Client: This site on an NAD-dependent epimerase/dehydratase from Mycobacteriales sets a strand edge, with backbone groups available for hydrogen bonding, beside a greasy helical surface fringed with charges. How does a 64-residue minibinder satisfy both?

The target is: MVQESVAMIYRDNGDRWIDENSPVDHFPIAVGNHAAESNARRFGGSGQDAVVLRFGLFYGPGASNSDLIMDLARRHIGFQAGRADAYVSSIHLGDAARAVVAALGCDAGTYNIVDDQPVTKKQNVRAMAAAVNSAPWVTVPGRAALLLGDRSTSLTRSLRVSNQRFRTATNWRPEYPSVWEGYRALAQSR

The starting binder is: MKRRNAEFFFNLFDGGRQYDASFDFNNDPDDRYLEVSFSKYSKDPFFVRFIREFVKIIKKELGL

Predicted starting complex, target first:
């Protein structure tokens, strides 16, 4: 089996890299993801084959949050969920889907599926602004968590997630190595 | 430890709701397929649009 999970289950690690052995956080919004991973581990422990994919923040065609953030950026509104120097680890929807297929070729275990270059929150705002050729006049703070659900501090965490395990285990490489390439491609398709 | 086929489970948890899709697929050159199933609660247009893009790209990757 291949089970979807999310990199947002990791604890804030500042500017230090996060790998699949890094501490996770059992906050309320992640209860379902922890349960799904626990069930996949029991499946693997019974002699069955289980792969867990921990995806970064999805963006691209079909990811409605990136459409909203792009529309805001075109109106000169930046969205920064947390400190300017905190990291966000993202994954283009196409690269995520390609990783699901690539998981046919990896050993059972847990893998981070994120792009090659996590960016700071400030860089993320700048990358979207550059993609739509617009300068932000106003930046909305991270308490606007309504865009990804409510009441969670998970958006404000610094998550600098490494994809090295999956790159080593497979031939998978992100077509969009960072949000700089990925947001540009998304803007050009709209 | 490589495998010929897989079931991929996607479980989105949002606002106390759970949206589920499963993907049953094979990348064997002689018998490639992709089957997608949704739970009855997965009729949300944004979730369906999201999964539709996943399907489109997986099909392309499988050569379907």
């Amino acid at each position: 089996m291949v089970q979807e999970s999310v990199a947002m289950i990791y604890r804030d690690n500042g500017d230090r890299w996060i790998d699949e052995n890094s501490p996770v956080d059992h906050f309320p919004i992640a209860v379902g993801n922890h349960a799904a991973e626990s069930n996949a581990r029991r499946f693997g422990g019974s002699g069955q084959d289980a792969v867990v994919l921990r995806f970064g923040l999805f963006y691209g065609p079909g990811a409605s949050n990136s459409d909203l953030i792009m529309d805001l950026a075109r109106r000169h509104i930046g969205f920064q969920a947390g400190r300017a120097d905190a990291y966000v680890s993202s994954i283009h929807l196409g690269d995520a889907a390609r990783a699901v297929v690539a998981a046919l070729g990896c050993d059972a275990g847990t893998y981070n599926i994120v792009d090659d270059q996590p960016v700071t929150k400030k860089q993320n705002v700048r990358a979207m602004a550059a993609a739509v050729n617009s300068a932000p006049w106003v930046t909305v703070p991270g308490r606007a968590a309504l865009l990804l659900g409510d009441r969670s501090t998970s958006l404000t965490r610094s998550l600098r997630v490494s994809n090295q395990r999956f790159r080593t285990a497979t031939n998978w490489r992100p077509e969009y190595p960072s949000v700089w390439e990925g947001y540009r491609a998304l803007a050009q398709s709209r | 430890m490589k495998r010929r086929n897989a079931e991929f489970f996607f479980n989105l948890f949002d606002g106390g709701r759970q949206y589920d899709a499963s993907f049953d697929f094979n990348n064997d050159p002689d018998d490639r397929y992709l089957e997608v199933s949704f739970s009855k609660y997965s009729k949300d247009p944004f979730f369906v649009r999201f999964i539709r893009e996943f399907v489109k790209i997986i099909k392309k990757e499988l050569g379907l």

Consultant: It begins with its first strand along that edge, its helix across the greasy surface and its N-terminal loop near target Leu104. All structures and binding outcomes here are computed, not measured. Each trial is compared with the parent, the best design so far.

Client: How does I58K alter the way the binder recognises the target?

Consultant: Predicted recognition worsens sharply. Ile58, in the binder's helix, rests against target Ala97 and Val101, and with lysine no reliable bound arrangement emerges. The likely cost is burying a charge on a nonpolar surface. Ile58 stays.

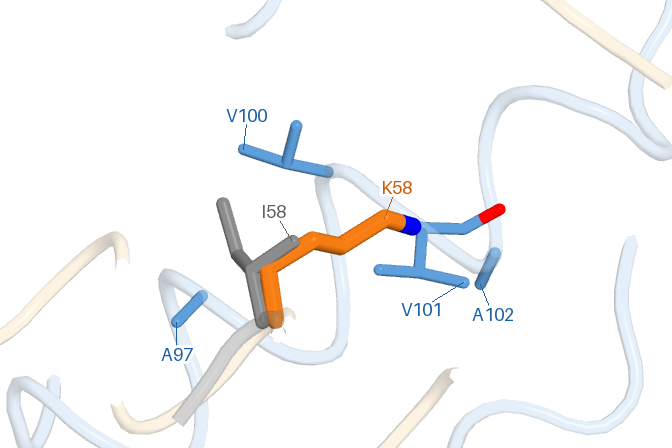
I58K is overlaid on the parent's pose, with the old side chain gray, the new one orange and target Ala97, Val100, Val101 and Ala102 blue. These views use one predicted model apiece and draw its polar contacts as dashes; the text counts only contacts that most of the models share.

Client: After F54M, does the binder bind more or less avidly?

Consultant: More avidly, the predictions say. In the binder's helix, Phe54 touches target Phe58, Leu93, Ala96 and Ala97, while methionine keeps only Leu93 and Ala97. Those contacts do not explain the gain, though a flexible hydrophobic chain may fit more easily than a rigid ring. F54M is carried forward.

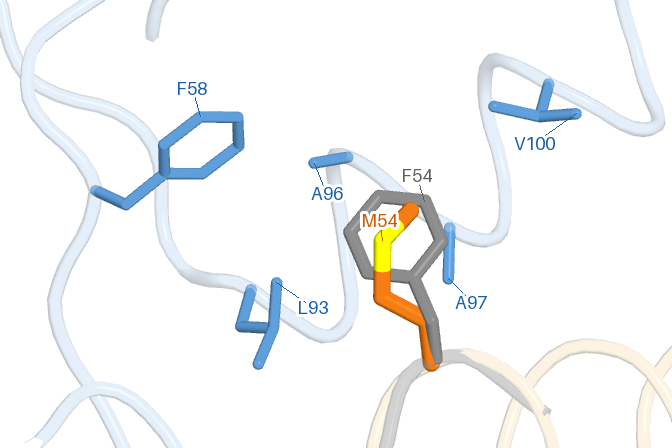
F54M is shown with target Phe58, Leu93, Ala96 and Ala97.

Client: Is the I58M variant a poorer binder than the parent?

Consultant: No, it is predicted to be equivalent. Methionine covers target Ala97, Val100 and Val101, just as isoleucine does in this parent, which suggests that the patch accepts different nonpolar shapes. The parent keeps Ile58.

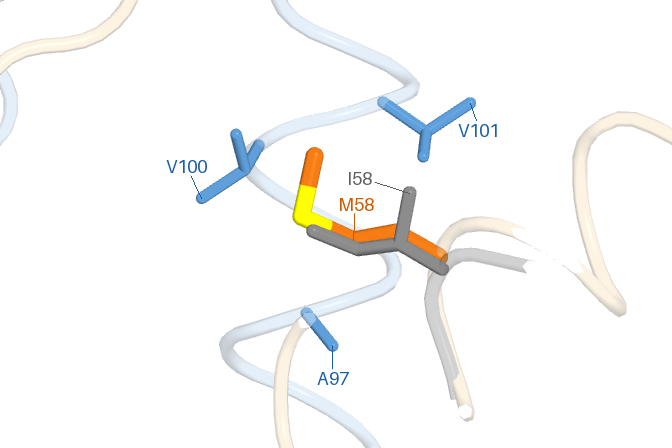
I58M is shown with target Ala97, Val100 and Val101.

Client: What does Q18R do to recognition?

Consultant: Predicted recognition is essentially unchanged. On the binder's second strand, neither glutamine nor arginine makes lasting contact with the target, so the added charge probably has little to act on. The mutation is not kept.

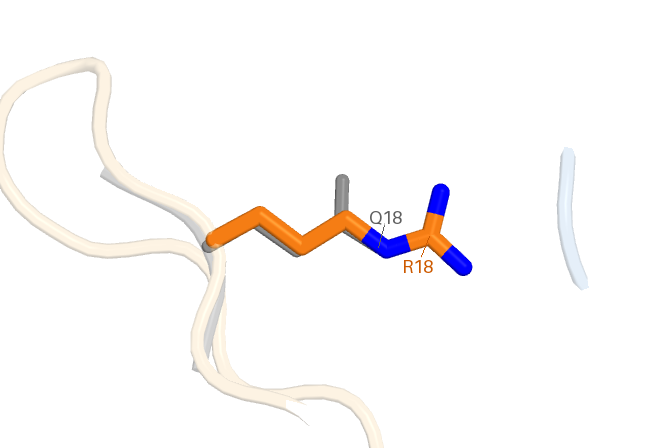
Q18R is shown with no target residue near enough to draw.

Client: Is binding more or less avid after E53H?

Consultant: Less avid, as modelled. Glu53, in the binder's helix, lies against target Pro61, Gly62 and Leu93. Histidine keeps these and adds a hydrogen bond to the Pro61 backbone, so the local contacts do not explain the decline. Farther off, binder Lys2 loses its backbone bond to target Leu104. Glu53 stays.

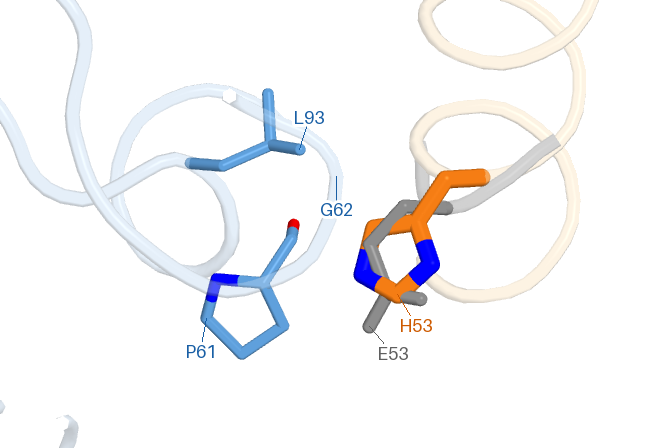
E53H is shown with target Pro61, Gly62 and Leu93.

Client: Does L62F make a poorer binder?

Consultant: Yes, a far poorer one by prediction. Near the end of the binder's helix, both side chains touch target Val101, but in the variant binder Phe25 loses target Val100 and Val101. The larger ring may disturb the neighbouring packing. Leu62 stays.

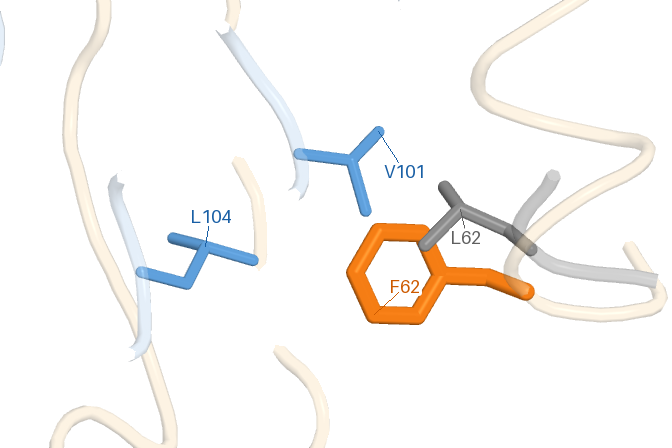
L62F is shown with target Val101 and Leu104.

Client: How does N11R affect recognition?

Consultant: Computed recognition worsens. Asn11, on the binder's first strand, hydrogen-bonds to target Gln3 and, through its backbone, to Glu4. Arginine merely grazes target Ile29, the binder shifts, and binder Glu7 loses its backbone bond to target Val2. The short amide probably helps align the strands, and it is retained.

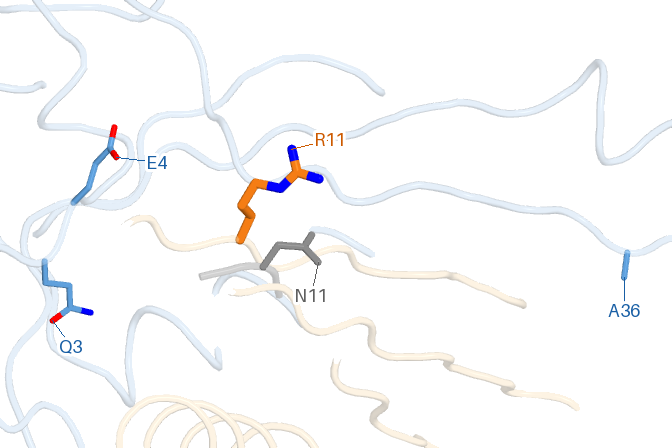
N11R is shown with target Gln3, Glu4 and Ala36.

Client: After E7R, does the binder hold on more or less avidly?

Consultant: Apparently neither; predicted binding is about the same. Either residue at this first-strand position bonds backbone to backbone with target Val2, which may be why reversing the charge is tolerated. Binder Phe25 loses target Val100 and Val101 here too, so that loss alone is unlikely to explain L62F. Glu7 stays.

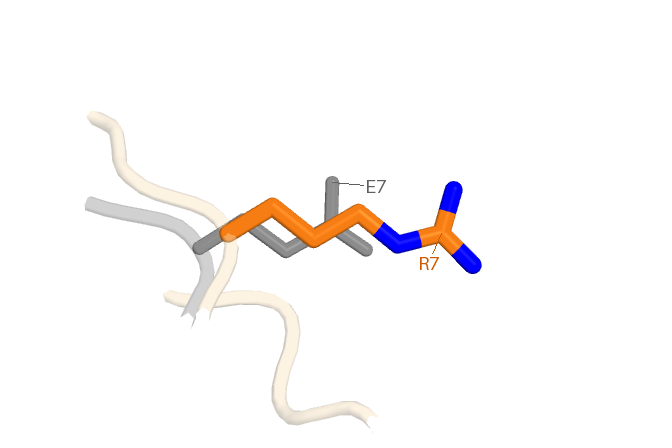
E7R is shown with no target residue close enough to draw.

Client: Is the R3K variant a poorer binder than the parent?

Consultant: Yes, it is predicted to be much poorer. From the binder's loop, Arg3 forms a salt bridge with target Asp49, hydrogen-bonds to the backbone of Ala103, Leu104 and Cys106, and leans on Leu104. Lysine holds none of these steadily, and neighbouring binder Lys2 loses contacts too. Positive charge alone seems unable to anchor the loop. Arg3 stays.

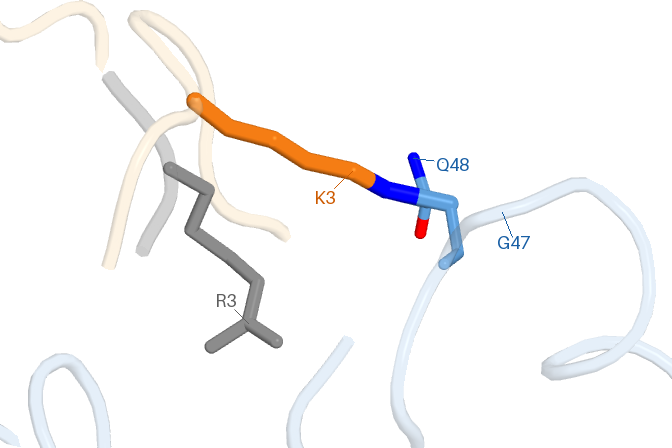
R3K is shown with target Gly47 and Gln48, the parent overlaid on the new pose.

Client: How does recognition respond to N27Y?

Consultant: It worsens greatly in the prediction. Asn27, in a binder loop, only brushes target Val101 and Leu104, and tyrosine finds no stable contact. The binder shifts, separating its Phe8 from target Val2 and its Phe9 from target Met1. The bulky ring may act indirectly, by changing how the binder sits. Asn27 stays.

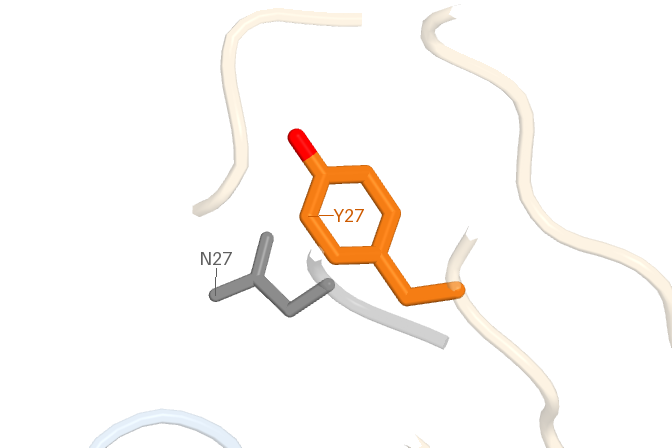
N27Y is shown with the parent overlaid on the new pose and no target residue near enough to draw.

Client: Does K2N make binding more or less avid?

Consultant: Less avid, by prediction. In this parent, the binder's loop residue Lys2 has a salt bridge to target Asp107, a backbone bond to Leu104, and contact with Gly105 and Cys106. Asparagine just skims Leu104 and Gly105, apparently offering little in exchange. Lys2 stays.

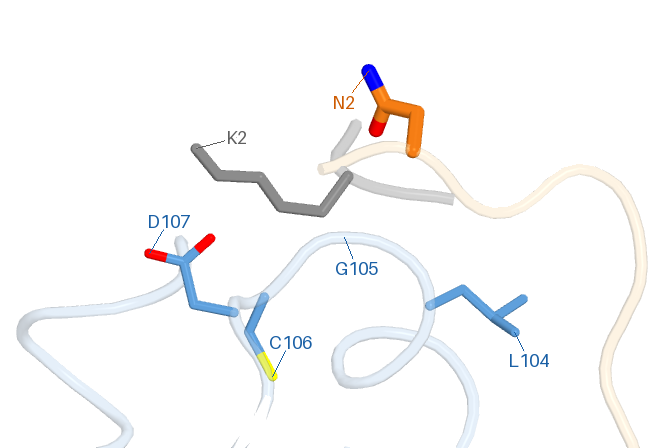
K2N is shown with target Leu104, Gly105, Cys106 and Asp107.

Client: Is the F8I variant a poorer binder?

Consultant: No, it is predicted to be better. Phe8, on the binder's first strand, touches target Val2, Glu4, Phe55 and Val100, while isoleucine keeps just the valines. Binder Phe10 meanwhile trades target Phe58 for Phe55 and Val100. A beta-branched residue suits a strand, and its smaller size may let that nearby ring settle. F8I joins F54M in the parent.

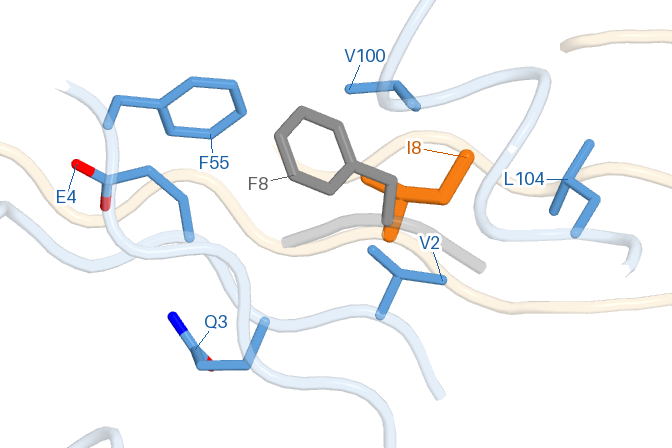
F8I is shown with target Val2, Glu4, Phe55 and Val100.

Client: How does K2Y alter recognition?

Consultant: Modelled recognition is about the same. Binder Lys2 touches target Gly105 and pairs with Asp107, whereas tyrosine lies against Val101 and Leu104. Nonpolar contact plausibly makes up for the lost salt bridge, as asparagine's faint contacts could not. The parent keeps Lys2.

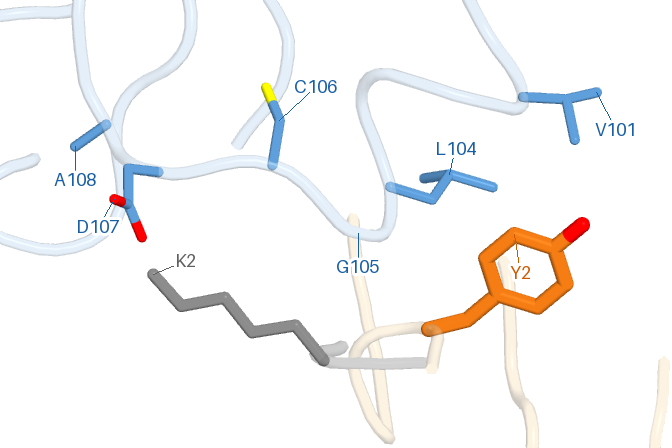
K2Y is shown with target Val101, Leu104, Gly105 and Asp107.

Client: After R3M, is the target bound more or less avidly?

Consultant: Neither, it seems; computed binding hardly moves. Methionine gives up the salt bridge and side-chain hydrogen bonds of binder Arg3, but keeps the backbone bond to target Leu104 and nestles against target Met1, Val2, Asp49, Val51 and Leu104. Taken with R3K, this suggests that the position must stay engaged, whether through polar bonds or packing. Arg3 stays.

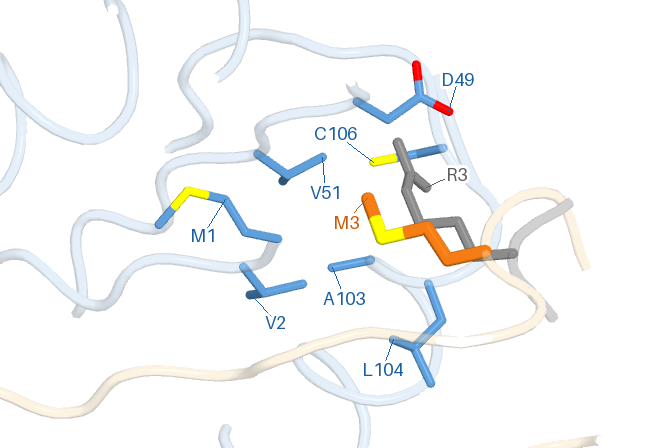
R3M is shown with target Met1, Val2, Asp49, Val51 and Leu104.

Client: Does F13L give a poorer binder than the parent?

Consultant: Yes, poorer binding is expected. Phe13, on the binder's first strand, lies over target Gly32 and Asn33, while leucine scarcely reaches Ile29. Glycine leaves a shallow spot on a helix that a flat ring probably covers better. Phe13 stays.

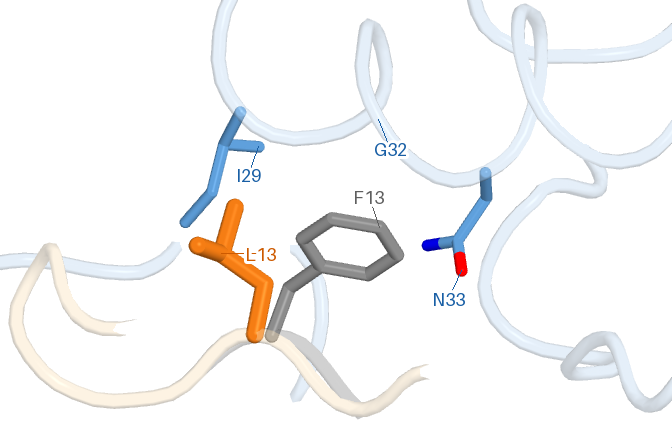
F13L is shown with target Ile29, Gly32 and Asn33.

Client: What happens to recognition with F10L?

Consultant: Predicted recognition deteriorates severely. Phe10, on the same binder strand, spans target Glu4, Phe55 and Val100. Leucine retains only Phe55, and the binder adopts a different pose. Hydrophobicity alone seems insufficient without the ring's reach. Phe10 stays.

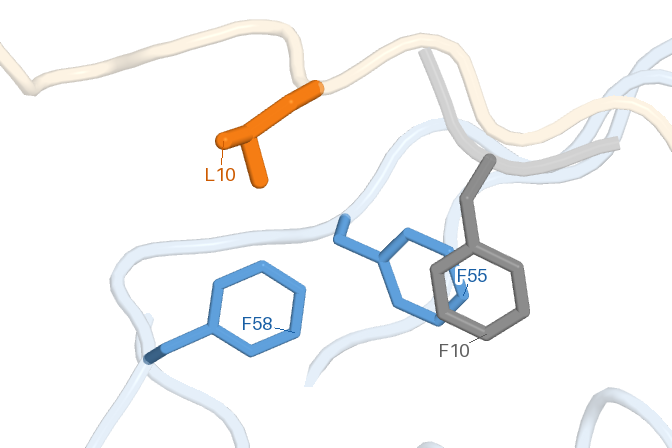
F10L is shown with target Phe55 and Phe58, the parent overlaid on the new pose.

Client: With I58R, is binding more or less avid?

Consultant: Far less avid, the predictions indicate. Binder Ile58 covers target Ala97, Val100 and Val101, and the arginine variant cannot be placed on the target with confidence. Since lysine also fails and methionine is tolerated, this patch appears to reject a buried positive charge. Ile58 stays.

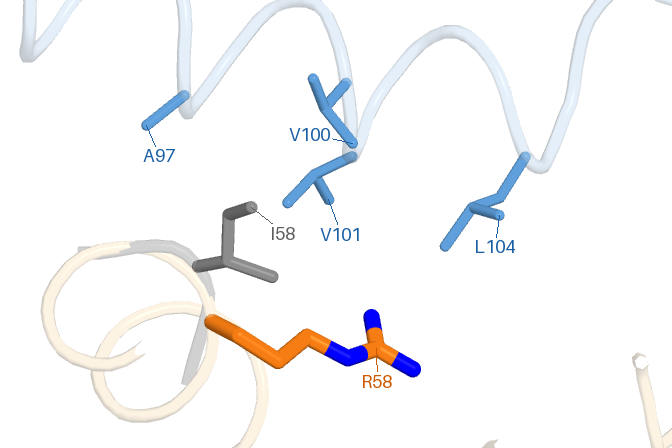
I58R is overlaid on the parent's pose beside target Ala97, Val100, Val101 and Leu104.

Client: Is the F9M variant a poorer binder?

Consultant: No, an equivalent one as modelled. Like Phe9 on the binder's first strand, methionine touches target Met1 and uses its backbone to hydrogen-bond with Val2, Gln3 and Glu4. The ring seems dispensable where the backbone does so much. The mutation is not kept.

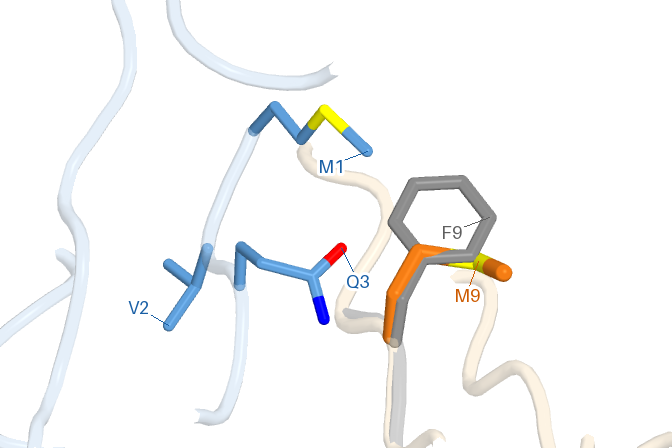
F9M is shown with target Met1, Val2 and Gln3.

Client: Which design comes out best across the trials?

Consultant: The one carrying F54M and F8I. It is predicted to bind better than the start, with a confidently modelled interface.

Its sequence is: MKRRNAEIFFNLFDGGRQYDASFDFNNDPDDRYLEVSFSKYSKDPFFVRFIREMVKIIKKELGL

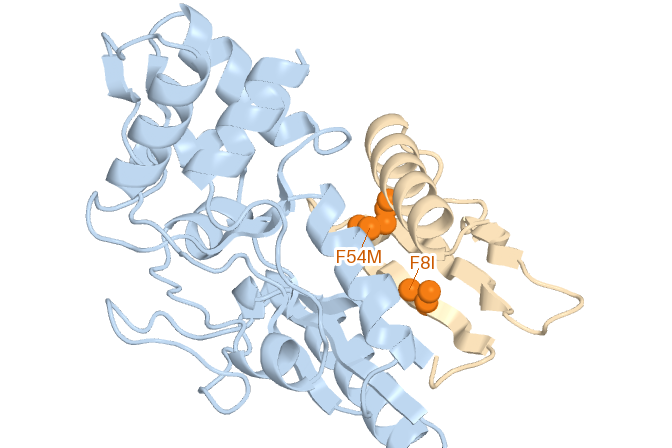
The final complex shows the target pale blue and the binder pale orange, with the F8I and F54M side chains as orange spheres.

Client: So what does this target want from a binder?

Consultant: The predictions favor a binder strand paired with target Val2 through Glu4. Binder positions 7 and 9 bond through their backbones and tolerate the substitutions tried. Their neighbours are choosier, preferring isoleucine to phenylalanine at 8, aromatic rings to leucine at 10 and 13, and asparagine to arginine at 11.

In the binder's helix, they favor medium-sized nonpolar side chains facing target Leu93 through Val101: methionine at 54, isoleucine or methionine at 58, and leucine at 62. The binder's loop does best when it grips the region around target Leu104, by polar bonds or by packing, with lysine or tyrosine at 2 and arginine or methionine at 3.

They disfavor asparagine at binder position 2 and histidine at 53. The largest predicted penalties come from positive charge at 58, bulky rings at 27 or 62, leucine at 10, and the seemingly conservative lysine at 3.